# Mutating a minibinder against a WbuC cupin protein

The starting design is an 83-residue helical minibinder that meets its target through helices 1, 3 and 4 and a short C-terminal tail. The target is the cupin fold metalloprotein WbuC N-terminal domain-containing protein from Enterobacterales. Every structure here is computed, and every binding effect is predicted from those structures rather than measured.

Target sequence: MLIFDDNFKKELYEKAEKSVRRRAHHNIHRNILEPVQRLAIALLKGTYIPPHKHTLEKQWEFFHIIEGDLKFVTFSDSGQITQSLSIGKSGNIFAIQIPPNIIHSLLCLSERAMIFEWKEGPFNLEQAKCFLPWTIPEGDPRVPEIVKMLELAKPGDYINKLN

Starting binder sequence: SPAEATHKQFLIVLIFFAKKTLTKEELKELKENVDKAKKIQEGKSSAKLILYLKDTLSDPNNPDISPSVKKFFVDNFNRYFMT

Modelled complex:
Amino acid sequence: MLIFDDNFKKELYEKAEKSVRRRAHHNIHRNILEPVQRLAIALLKGTYIPPHKHTLEKQWEFFHIIEGDLKFVTFSDSGQITQSLSIGKSGNIFAIQIPPNIIHSLLCLSERAMIFEWKEGPFNLEQAKCFLPWTIPEGDPRVPEIVKMLELAKPGDYINKLN
Amino acid sequence: SPAEATHKQFLIVLIFFAKKTLTKEELKELKENVDKAKKIQEGKSSAKLILYLKDTLSDPNNPDISPSVKKFFVDNFNRYFMT
Repeated sequence: MLIFDDNFKKELYEKAEKSVRRRAHHNIHRNILEPVQRLAIALLKGTYIPPHKHTLEKQWEFFHIIEGDLKFVTFSDSGQITQSLSIGKSGNIFAIQIPPNIIHSLLCLSERAMIFEWKEGPFNLEQAKCFLPWTIPEGDPRVPEIVKMLELAKPGDYINKLN
Repeated sequence: SPAEATHKQFLIVLIFFAKKTLTKEELKELKENVDKAKKIQEGKSSAKLILYLKDTLSDPNNPDISPSVKKFFVDNFNRYFMT
């Protein structure tokens, strides 16, 4: 039996605070072969999750907001923002399920946030997560500007037209 | 392919964060293992290269990999691919 309590949250946030990436993951699944992959994610403001999609056929992905406020953003193949949703405790959206091939990202709007994530497994690296050609990778010097732009993003905006 | 580009970018991102996180000695250890893997997996898919690295660097019984480099690799693999 696994119990997730305030001490679990505290420890995961501490890991996120020590990380250059400003987020931390805890795998709840025992191995990548499990039919349902499960994680807890602590996010701090300024963390960058590059826009990506999952190409494994039928792989649904489910996000449950435990606390804090996040922005969920979806993109067209060309990098145009198609949806921008405020999710979390300050609004009425506390969970999202997405089908495969939806290009998406999450932004931390509050100082910190925590989510649980479920997705269909098993993990398959050859059919797994894809970044788009226009995706700016983690560690790029432009990331702080991109994070700020995504925080303000509205449908119709283009992530790649910062210049 | 989009998957291949994602796999190659993982190695670039891994080294970038390694420079910010690991000691000079640990970074050298990581780079040497990546270079060895690239040579061994030459001509094979990018997925085979990354799986080879995961298997060799995350092996608890591998005496040639320091615990800190092993932990760093596993944490970054999970952050990159498990979201």

Binder helix 1 runs across the target's loops, from Leu125 and Phe131 to Glu138 and Val20. Helix 3 also rests on target Leu125, while helix 4 brings aromatic rings against target Phe123 and Phe131. The tail reaches the target's strands at His25, Gln37 and Lys119.

Each trial mutates the template, meaning the best binder so far.

## Trial 1: p.Gln9Val, p.Phe17Met, p.Lys54Ile, p.Phe77Tyr

In this model, p.Gln9Val, p.Phe17Met, p.Lys54Ile and p.Phe77Tyr together appear to leave the binder worse at binding. In the template, Gln9 touches target Pro137, Phe17 spans target Val20, Arg21 and Glu138, Lys54 meets target Ile32, and Phe77 meets target Phe123. The variant cannot be placed reliably, so the cause is unresolved and the template stays.

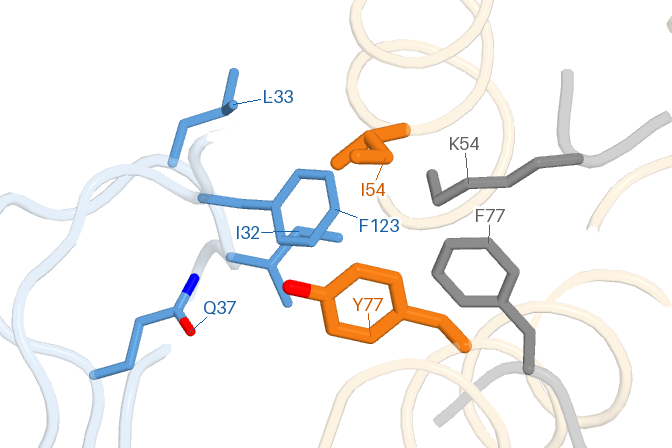
Mutations p.Phe77Tyr and p.Lys54Ile (old side chains gray, new orange) with target Ile32, Gln37 and Phe123 (blue). Each close-up shows one of several predicted models, with close polar atoms joined by dashes; the description keeps to bonds found in a majority of the models.

## Trial 2: p.Ala47Lys

One would expect the p.Ala47Lys variant to bind more weakly than the template. Ala47, in binder helix 3, sits against target Leu125 and Glu126. A long, charged lysine may not fit where a methyl group does, even beside an acid, but there is no dependable model to confirm this. Alanine stays.

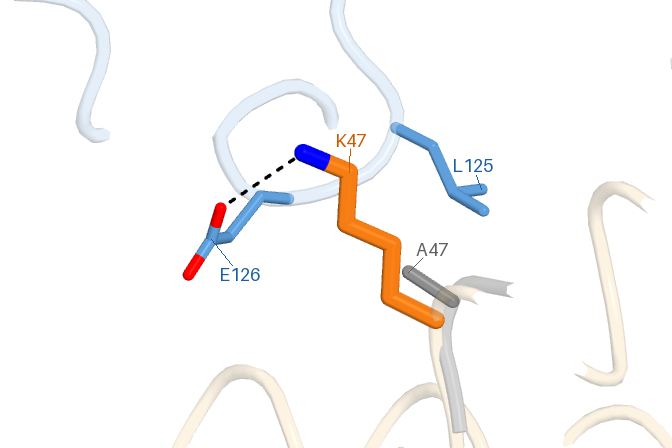
Mutation p.Ala47Lys with target Leu125 and Glu126.

## Trial 3: p.Phe81Ile

With p.Phe81Ile, predicted binding suffers. Phe81 ends binder helix 4 and lies against target Phe123 and Leu125. Isoleucine is also hydrophobic, but its shorter, branched shape may cover that patch less well than a flat ring. The variant's placement is uncertain, and it is dropped.

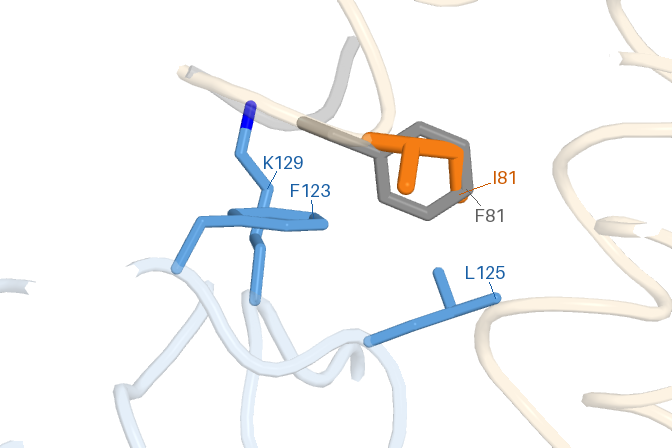
Mutation p.Phe81Ile with target Phe123, Leu125 and Lys129.

## Trial 4: p.Lys54Phe

For p.Lys54Phe, the computed verdict is inconsequential. Both side chains reach from binder helix 3 to target Ile32. Lysine's hydrocarbon stem may already supply what this contact needs, leaving little for a ring to add. The template keeps lysine.

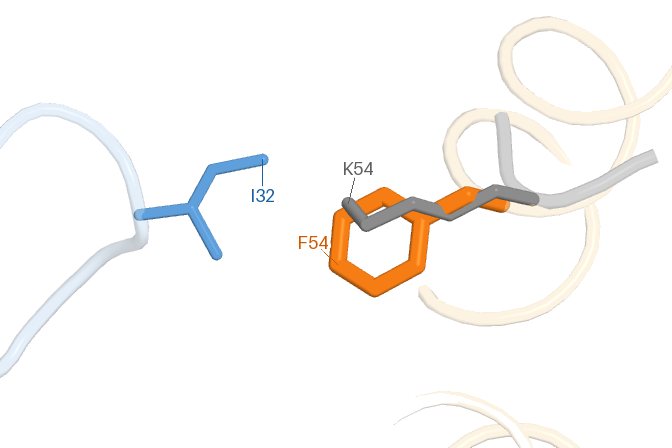
Mutation p.Lys54Phe with target Ile32.

## Trial 5: p.Met82Tyr

For binding to the target, p.Met82Tyr is predicted to be beneficial. In the binder's tail, methionine touches target Gln37 and Phe123, and its backbone hydrogen-bonds to target Lys119. Tyrosine extends the packing to target His29, Leu39 and Lys119 and hydrogen-bonds to Gln37, while its backbone bond switches to target His25. A rigid ring with a polar tip plausibly suits this partly greasy, partly polar site. The variant becomes the template.

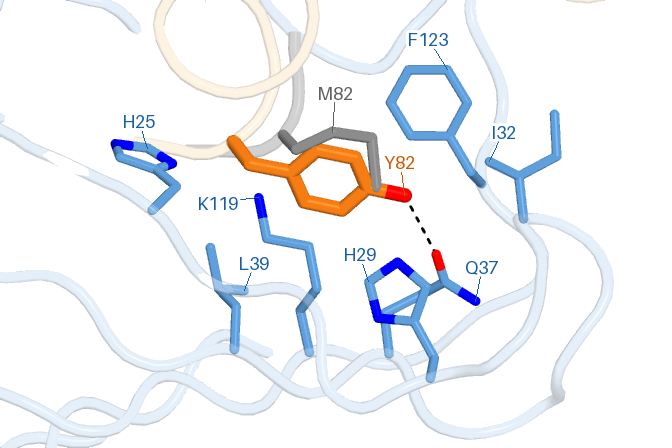
Mutation p.Met82Tyr with target His25, His29, Gln37, Leu39, Lys119 and Phe123.

## Trial 6: p.Tyr82Leu

The p.Tyr82Leu change hurts predicted binding. Leucine has neither the ring that lies among target His29, Leu39 and Phe123 nor a hydroxyl to offer target Gln37. These losses are a likely explanation, though the modelled complex is too uncertain to inspect. Tyrosine stays.

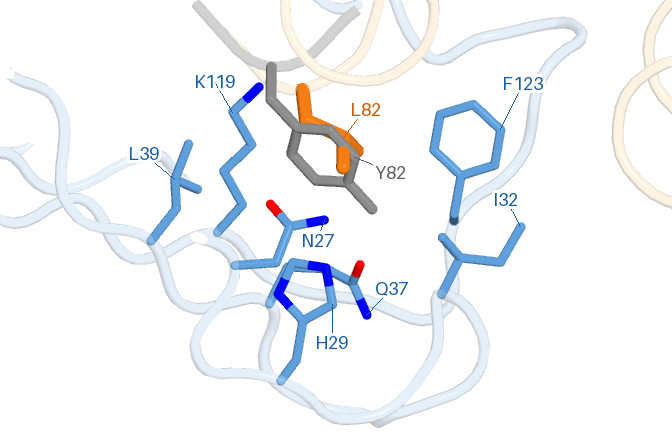
Mutation p.Tyr82Leu with target His29, Gln37, Leu39 and Phe123.

## Trial 7: p.Asn76Ser

In this model, p.Asn76Ser appears to leave the binder better at binding. Asn76, in binder helix 4, hydrogen-bonds to target Arg21, whereas serine only grazes it. Elsewhere, binder Asp75 gains a salt bridge to target Lys15, and binder Phe17 reaches target Gly139. Binder Tyr82 trades packing against target Gln37 for a hydrogen bond to target His29. The smaller residue may let its neighbours settle more favorably, and it joins the template.

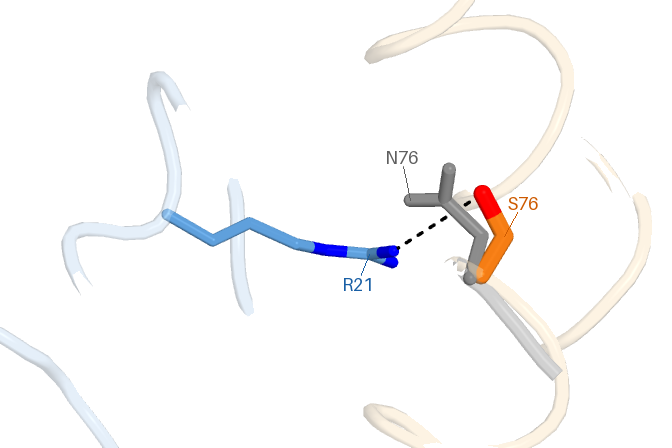
Mutation p.Asn76Ser with target Arg21.

## Trial 8: p.Ala3Ser

One would expect the p.Ala3Ser variant to bind about as tightly as the template. Early in binder helix 1, alanine's packing against target Glu126 gives way to a hydrogen bond with that residue's backbone. Binder Thr6 also bonds to the backbone of target Phe131. Such bonds may merely replace bonds to water. Alanine stays.

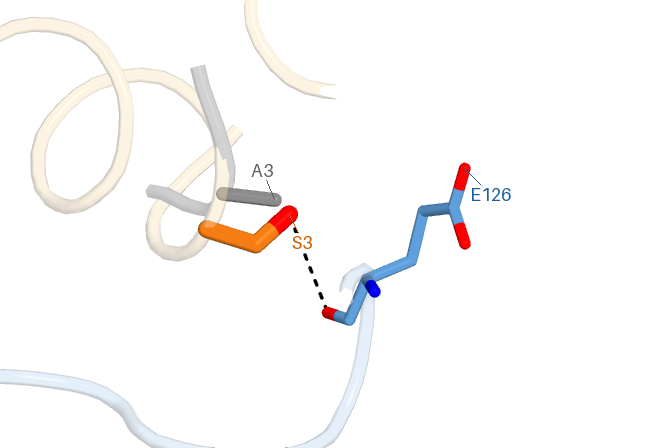
Mutation p.Ala3Ser with target Glu126.

## Trial 9: p.His7Tyr, p.Phe17Ile, p.Leu51Pro, p.Phe77Tyr

With p.His7Tyr, p.Phe17Ile, p.Leu51Pro and p.Phe77Tyr, predicted binding suffers greatly. In the template, His7 and Leu51 both contact target Leu125, Phe17 lies by target Val20 and Glu138, and Phe77 meets target Phe123. Proline, lacking a backbone NH, could disrupt helix 3, but no trustworthy arrangement emerges and no mutation is tested alone. None is kept.

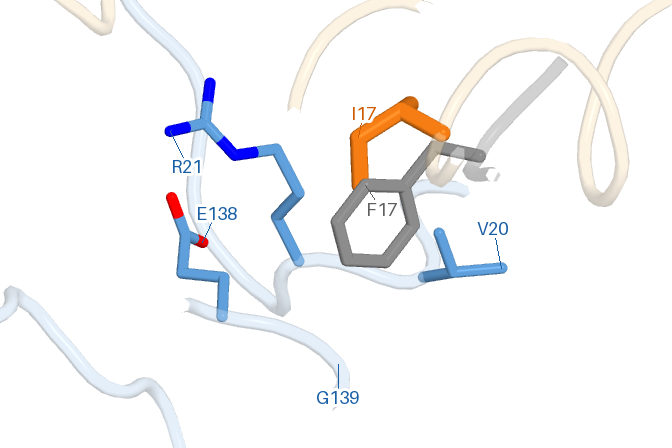
Mutation p.Phe17Ile with target Val20, Arg21, Glu138 and Gly139.

## Trial 10: p.Phe81Tyr

For p.Phe81Tyr, the computed verdict is no real change. Tyrosine preserves the packing against target Phe123 and Leu125, and its hydroxyl finds no evident partner. Given isoleucine's poorer result here, the ring seems to be what matters. The template keeps phenylalanine.

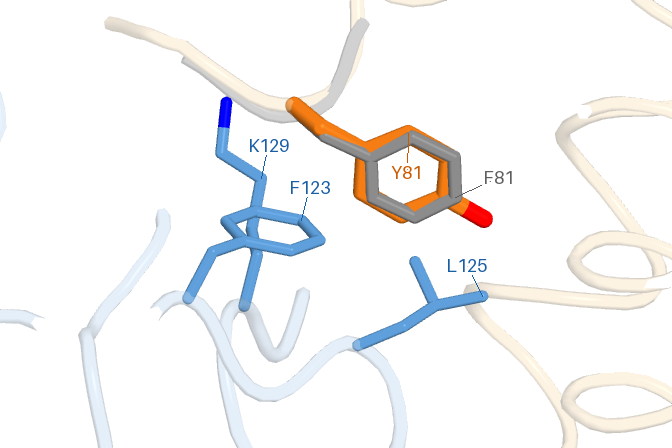
Mutation p.Phe81Tyr with target Phe123, Leu125 and Lys129.

## Trial 11: p.Gln9Glu, p.Phe17Tyr, p.Arg79Glu, p.Tyr80Phe

For binding to the target, p.Gln9Glu, p.Phe17Tyr, p.Arg79Glu and p.Tyr80Phe together are predicted to be highly beneficial. In helix 4, binder Arg79 lies against target Arg21 and Arg23, placing like charges together. Glutamate instead forms a salt bridge with Arg21 while keeping the backbone bond to Arg23. Binder Phe80, like the tyrosine it replaces, rests on target Phe131 and bonds through its backbone to target Lys129.

In helix 1, binder Tyr17 adds a hydrogen bond to target Glu138, and binder Glu9 touches target Phe131 as well as Pro137. The charge reversal is an attractive explanation, but its share cannot be separated from the others. All four mutations enter the template.

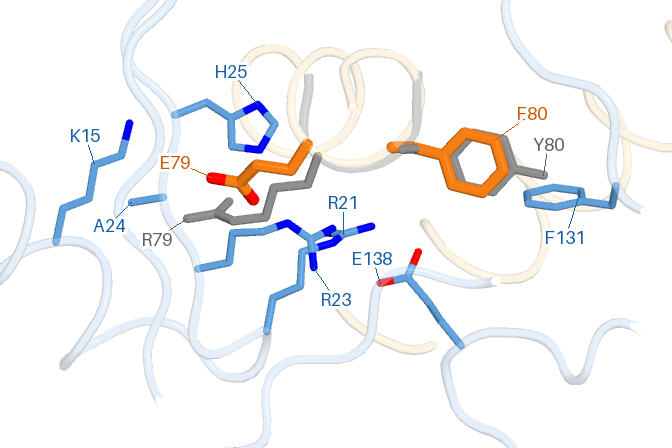
Mutations p.Arg79Glu and p.Tyr80Phe with target Arg21, Arg23, His25 and Phe131.

## Trial 12: p.Ala3Leu, p.Phe77Trp, p.Phe81His, p.Tyr82Phe

Combining p.Ala3Leu, p.Phe77Trp, p.Phe81His and p.Tyr82Phe badly hurts predicted binding. Each position keeps its packing partners, so contacts explain little of the drop. Binder Phe82 does lose the hydrogen bond to target Gln37, although its backbone gains one to target His25. The binder's polar His81 and bulky Trp77 may also fit poorly against target Phe123. The set is discarded.

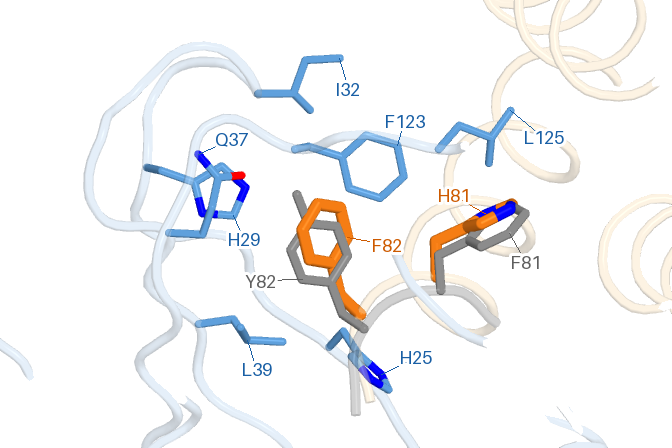
Mutations p.Tyr82Phe and p.Phe81His with target His29, Gln37, Leu39, Phe123 and Leu125.

## Trial 13: p.Thr6Val, p.Asp75Glu, p.Ser76Arg, p.Tyr82Lys

In this model, p.Thr6Val, p.Asp75Glu, p.Ser76Arg and p.Tyr82Lys appear to leave the binder far worse at binding. Its position is unresolved, so only chemistry offers clues. Valine lacks the hydroxyl that bonds to the backbone of target Lys129, and glutamate lengthens the acid paired with target Lys15. Arginine would bring positive charge near target Arg21, while lysine removes the tail's ring. Any could contribute, and the template stands.

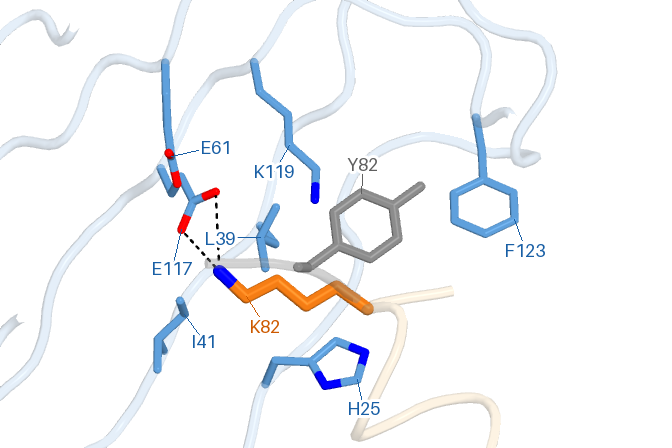
Mutation p.Tyr82Lys with target Leu39, Glu61, Glu117, Lys119 and Phe123.

## Trial 14: p.Ala3Ser, p.Phe16Leu, p.Lys31Glu, p.Thr56Leu

One would expect the variant with p.Ala3Ser, p.Phe16Leu, p.Lys31Glu and p.Thr56Leu to bind about as tightly as the template. Binder Ser3 still touches target Glu126, and binder Leu16 still touches target Gly139. Positions 31 and 56, in binder helices 2 and 3, make no lasting contact before or after. Binder Tyr17 shifts its hydrogen bond from target Glu138 to the Gly139 backbone. With so little apparently altered, the template stays.

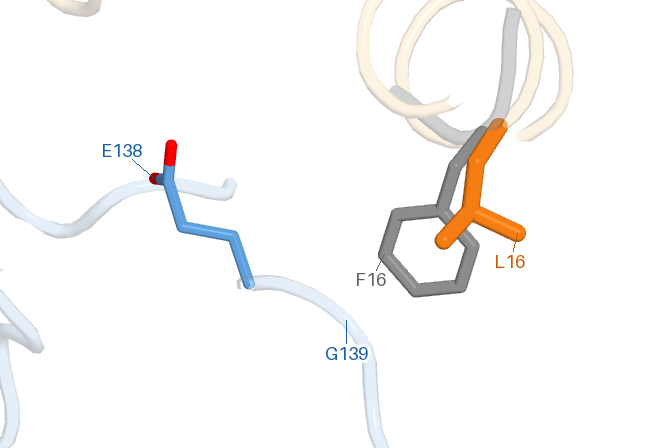
Mutation p.Phe16Leu with target Glu138 and Gly139.

## Trial 15: p.Ser76Glu

With p.Ser76Glu, predicted binding suffers. Glutamate forms a salt bridge with target Arg21, which serine hardly reaches. However, binder Glu79 loses its own bridge to Arg21 and pairs with target Arg23, giving up its backbone bond there. The two acids seem to compete, so the new bridge may cost more than it brings. Serine stays.

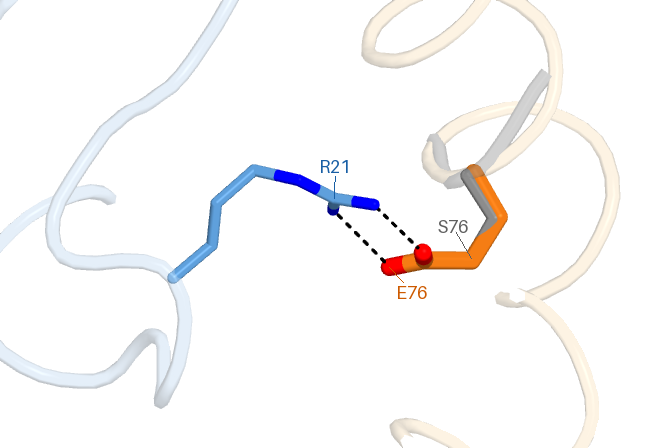
Mutation p.Ser76Glu with target Arg21.

## Trial 16: p.Tyr82Val

For p.Tyr82Val, the computed verdict is strongly detrimental. Valine still touches target Leu39 but loses target His29, Gln37 and Phe123. New bonds from the tail's backbone to target Lys119 and His54 apparently cannot compensate for a side chain too short to fill the site. Tyrosine is retained.

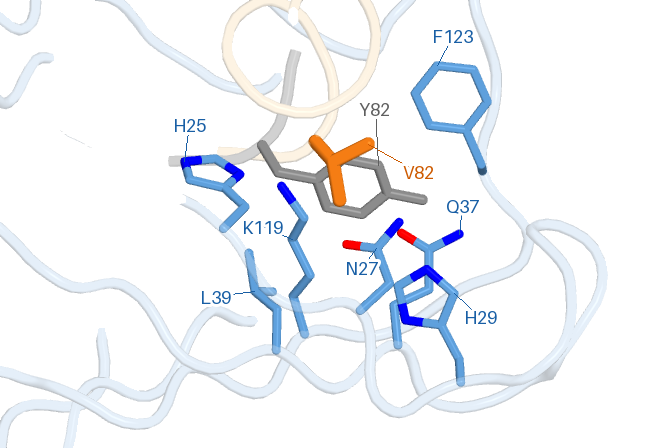
Mutation p.Tyr82Val with target His29, Gln37, Leu39, Lys119 and Phe123.

## Trial 17: p.Thr6Gln, p.His7Val, p.Tyr17Glu, p.Tyr82Asn

For binding to the target, p.Thr6Gln, p.His7Val, p.Tyr17Glu and p.Tyr82Asn together are predicted to be very detrimental. The original residues hydrogen-bond to target Lys129, Leu125, Glu138 and Gln37, respectively. Both tyrosine rings disappear, and binder Glu17 might repel target Glu138. Without a credible model of the complex, these explanations remain guesses. The template is unchanged.

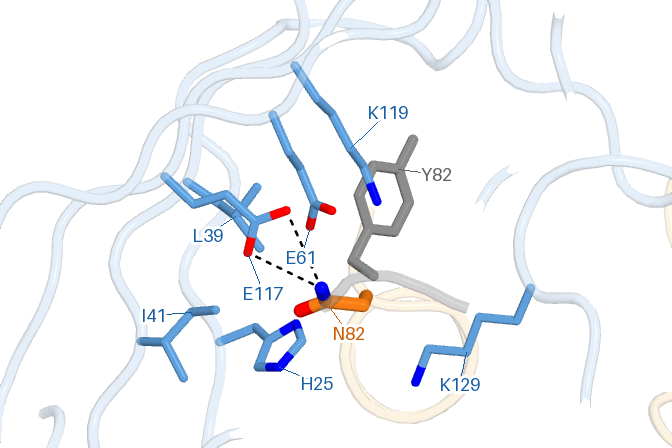
Mutation p.Tyr82Asn with target His25, Leu39, Glu61, Glu117 and Lys119.

## Trial 18: p.His7Leu

The p.His7Leu change hurts predicted binding. Leucine maintains helix 1's packing against target Leu125 and Glu126 but cannot reproduce histidine's hydrogen bond to the Leu125 backbone. Binder Thr6 also leaves target Lys129 and bonds to the backbone of target Phe131. Histidine may therefore help align the helix on this loop, and it stays.

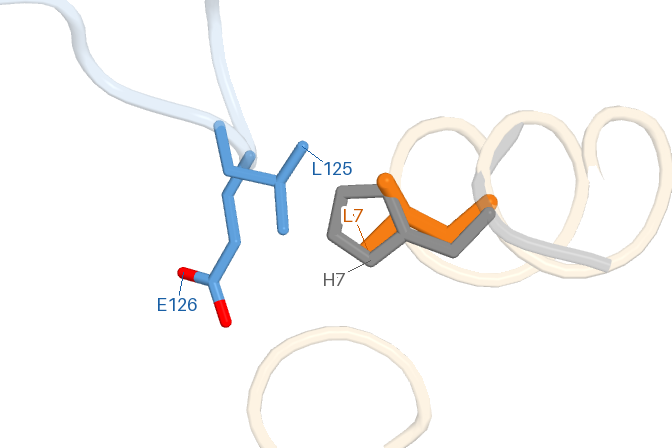
Mutation p.His7Leu with target Leu125 and Glu126.

## The resulting design

The best design carries p.Gln9Glu, p.Phe17Tyr, p.Asn76Ser, p.Arg79Glu, p.Tyr80Phe and p.Met82Tyr. It is predicted to bind far better than the start, and its interface is modelled with confidence.

Final binder sequence: SPAEATHKEFLIVLIFYAKKTLTKEELKELKENVDKAKKIQEGKSSAKLILYLKDTLSDPNNPDISPSVKKFFVDSFNEFFYT

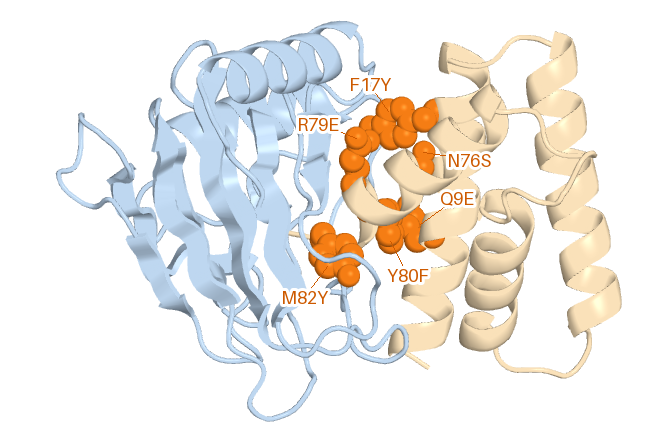
The whole final complex, with the target pale blue, the binder pale orange and side chains that differ from the start as orange spheres.

## What this target wants from a binder

The predictions most clearly favor tyrosine at binder position 82, lying among target His29, Leu39 and Phe123 and hydrogen-bonding to target Gln37. Methionine and leucine fare worse, and valine far worse.

Around target Phe123 and Leu125, they favor phenylalanine or tyrosine at binder position 81, a small residue at 47 and a hydrogen-bonding histidine at 7. Binder Ile50, Leu51 and Phe77 complete this patch, though none is tested alone.

Near target Arg21, they favor a small serine at binder position 76. Binder Glu79 and Tyr17 complement target Arg21 and Glu138, but are supported only as a group with binder Glu9 and Phe80. Binder positions 3, 16, 31, 54 and 56 appear to tolerate some change.

The predictions argue against losing the rings at binder positions 81 and 82, placing lysine at 47, or adding a competing acid at 76. They favor new polar contacts only where the surrounding interface gains more than it gives up.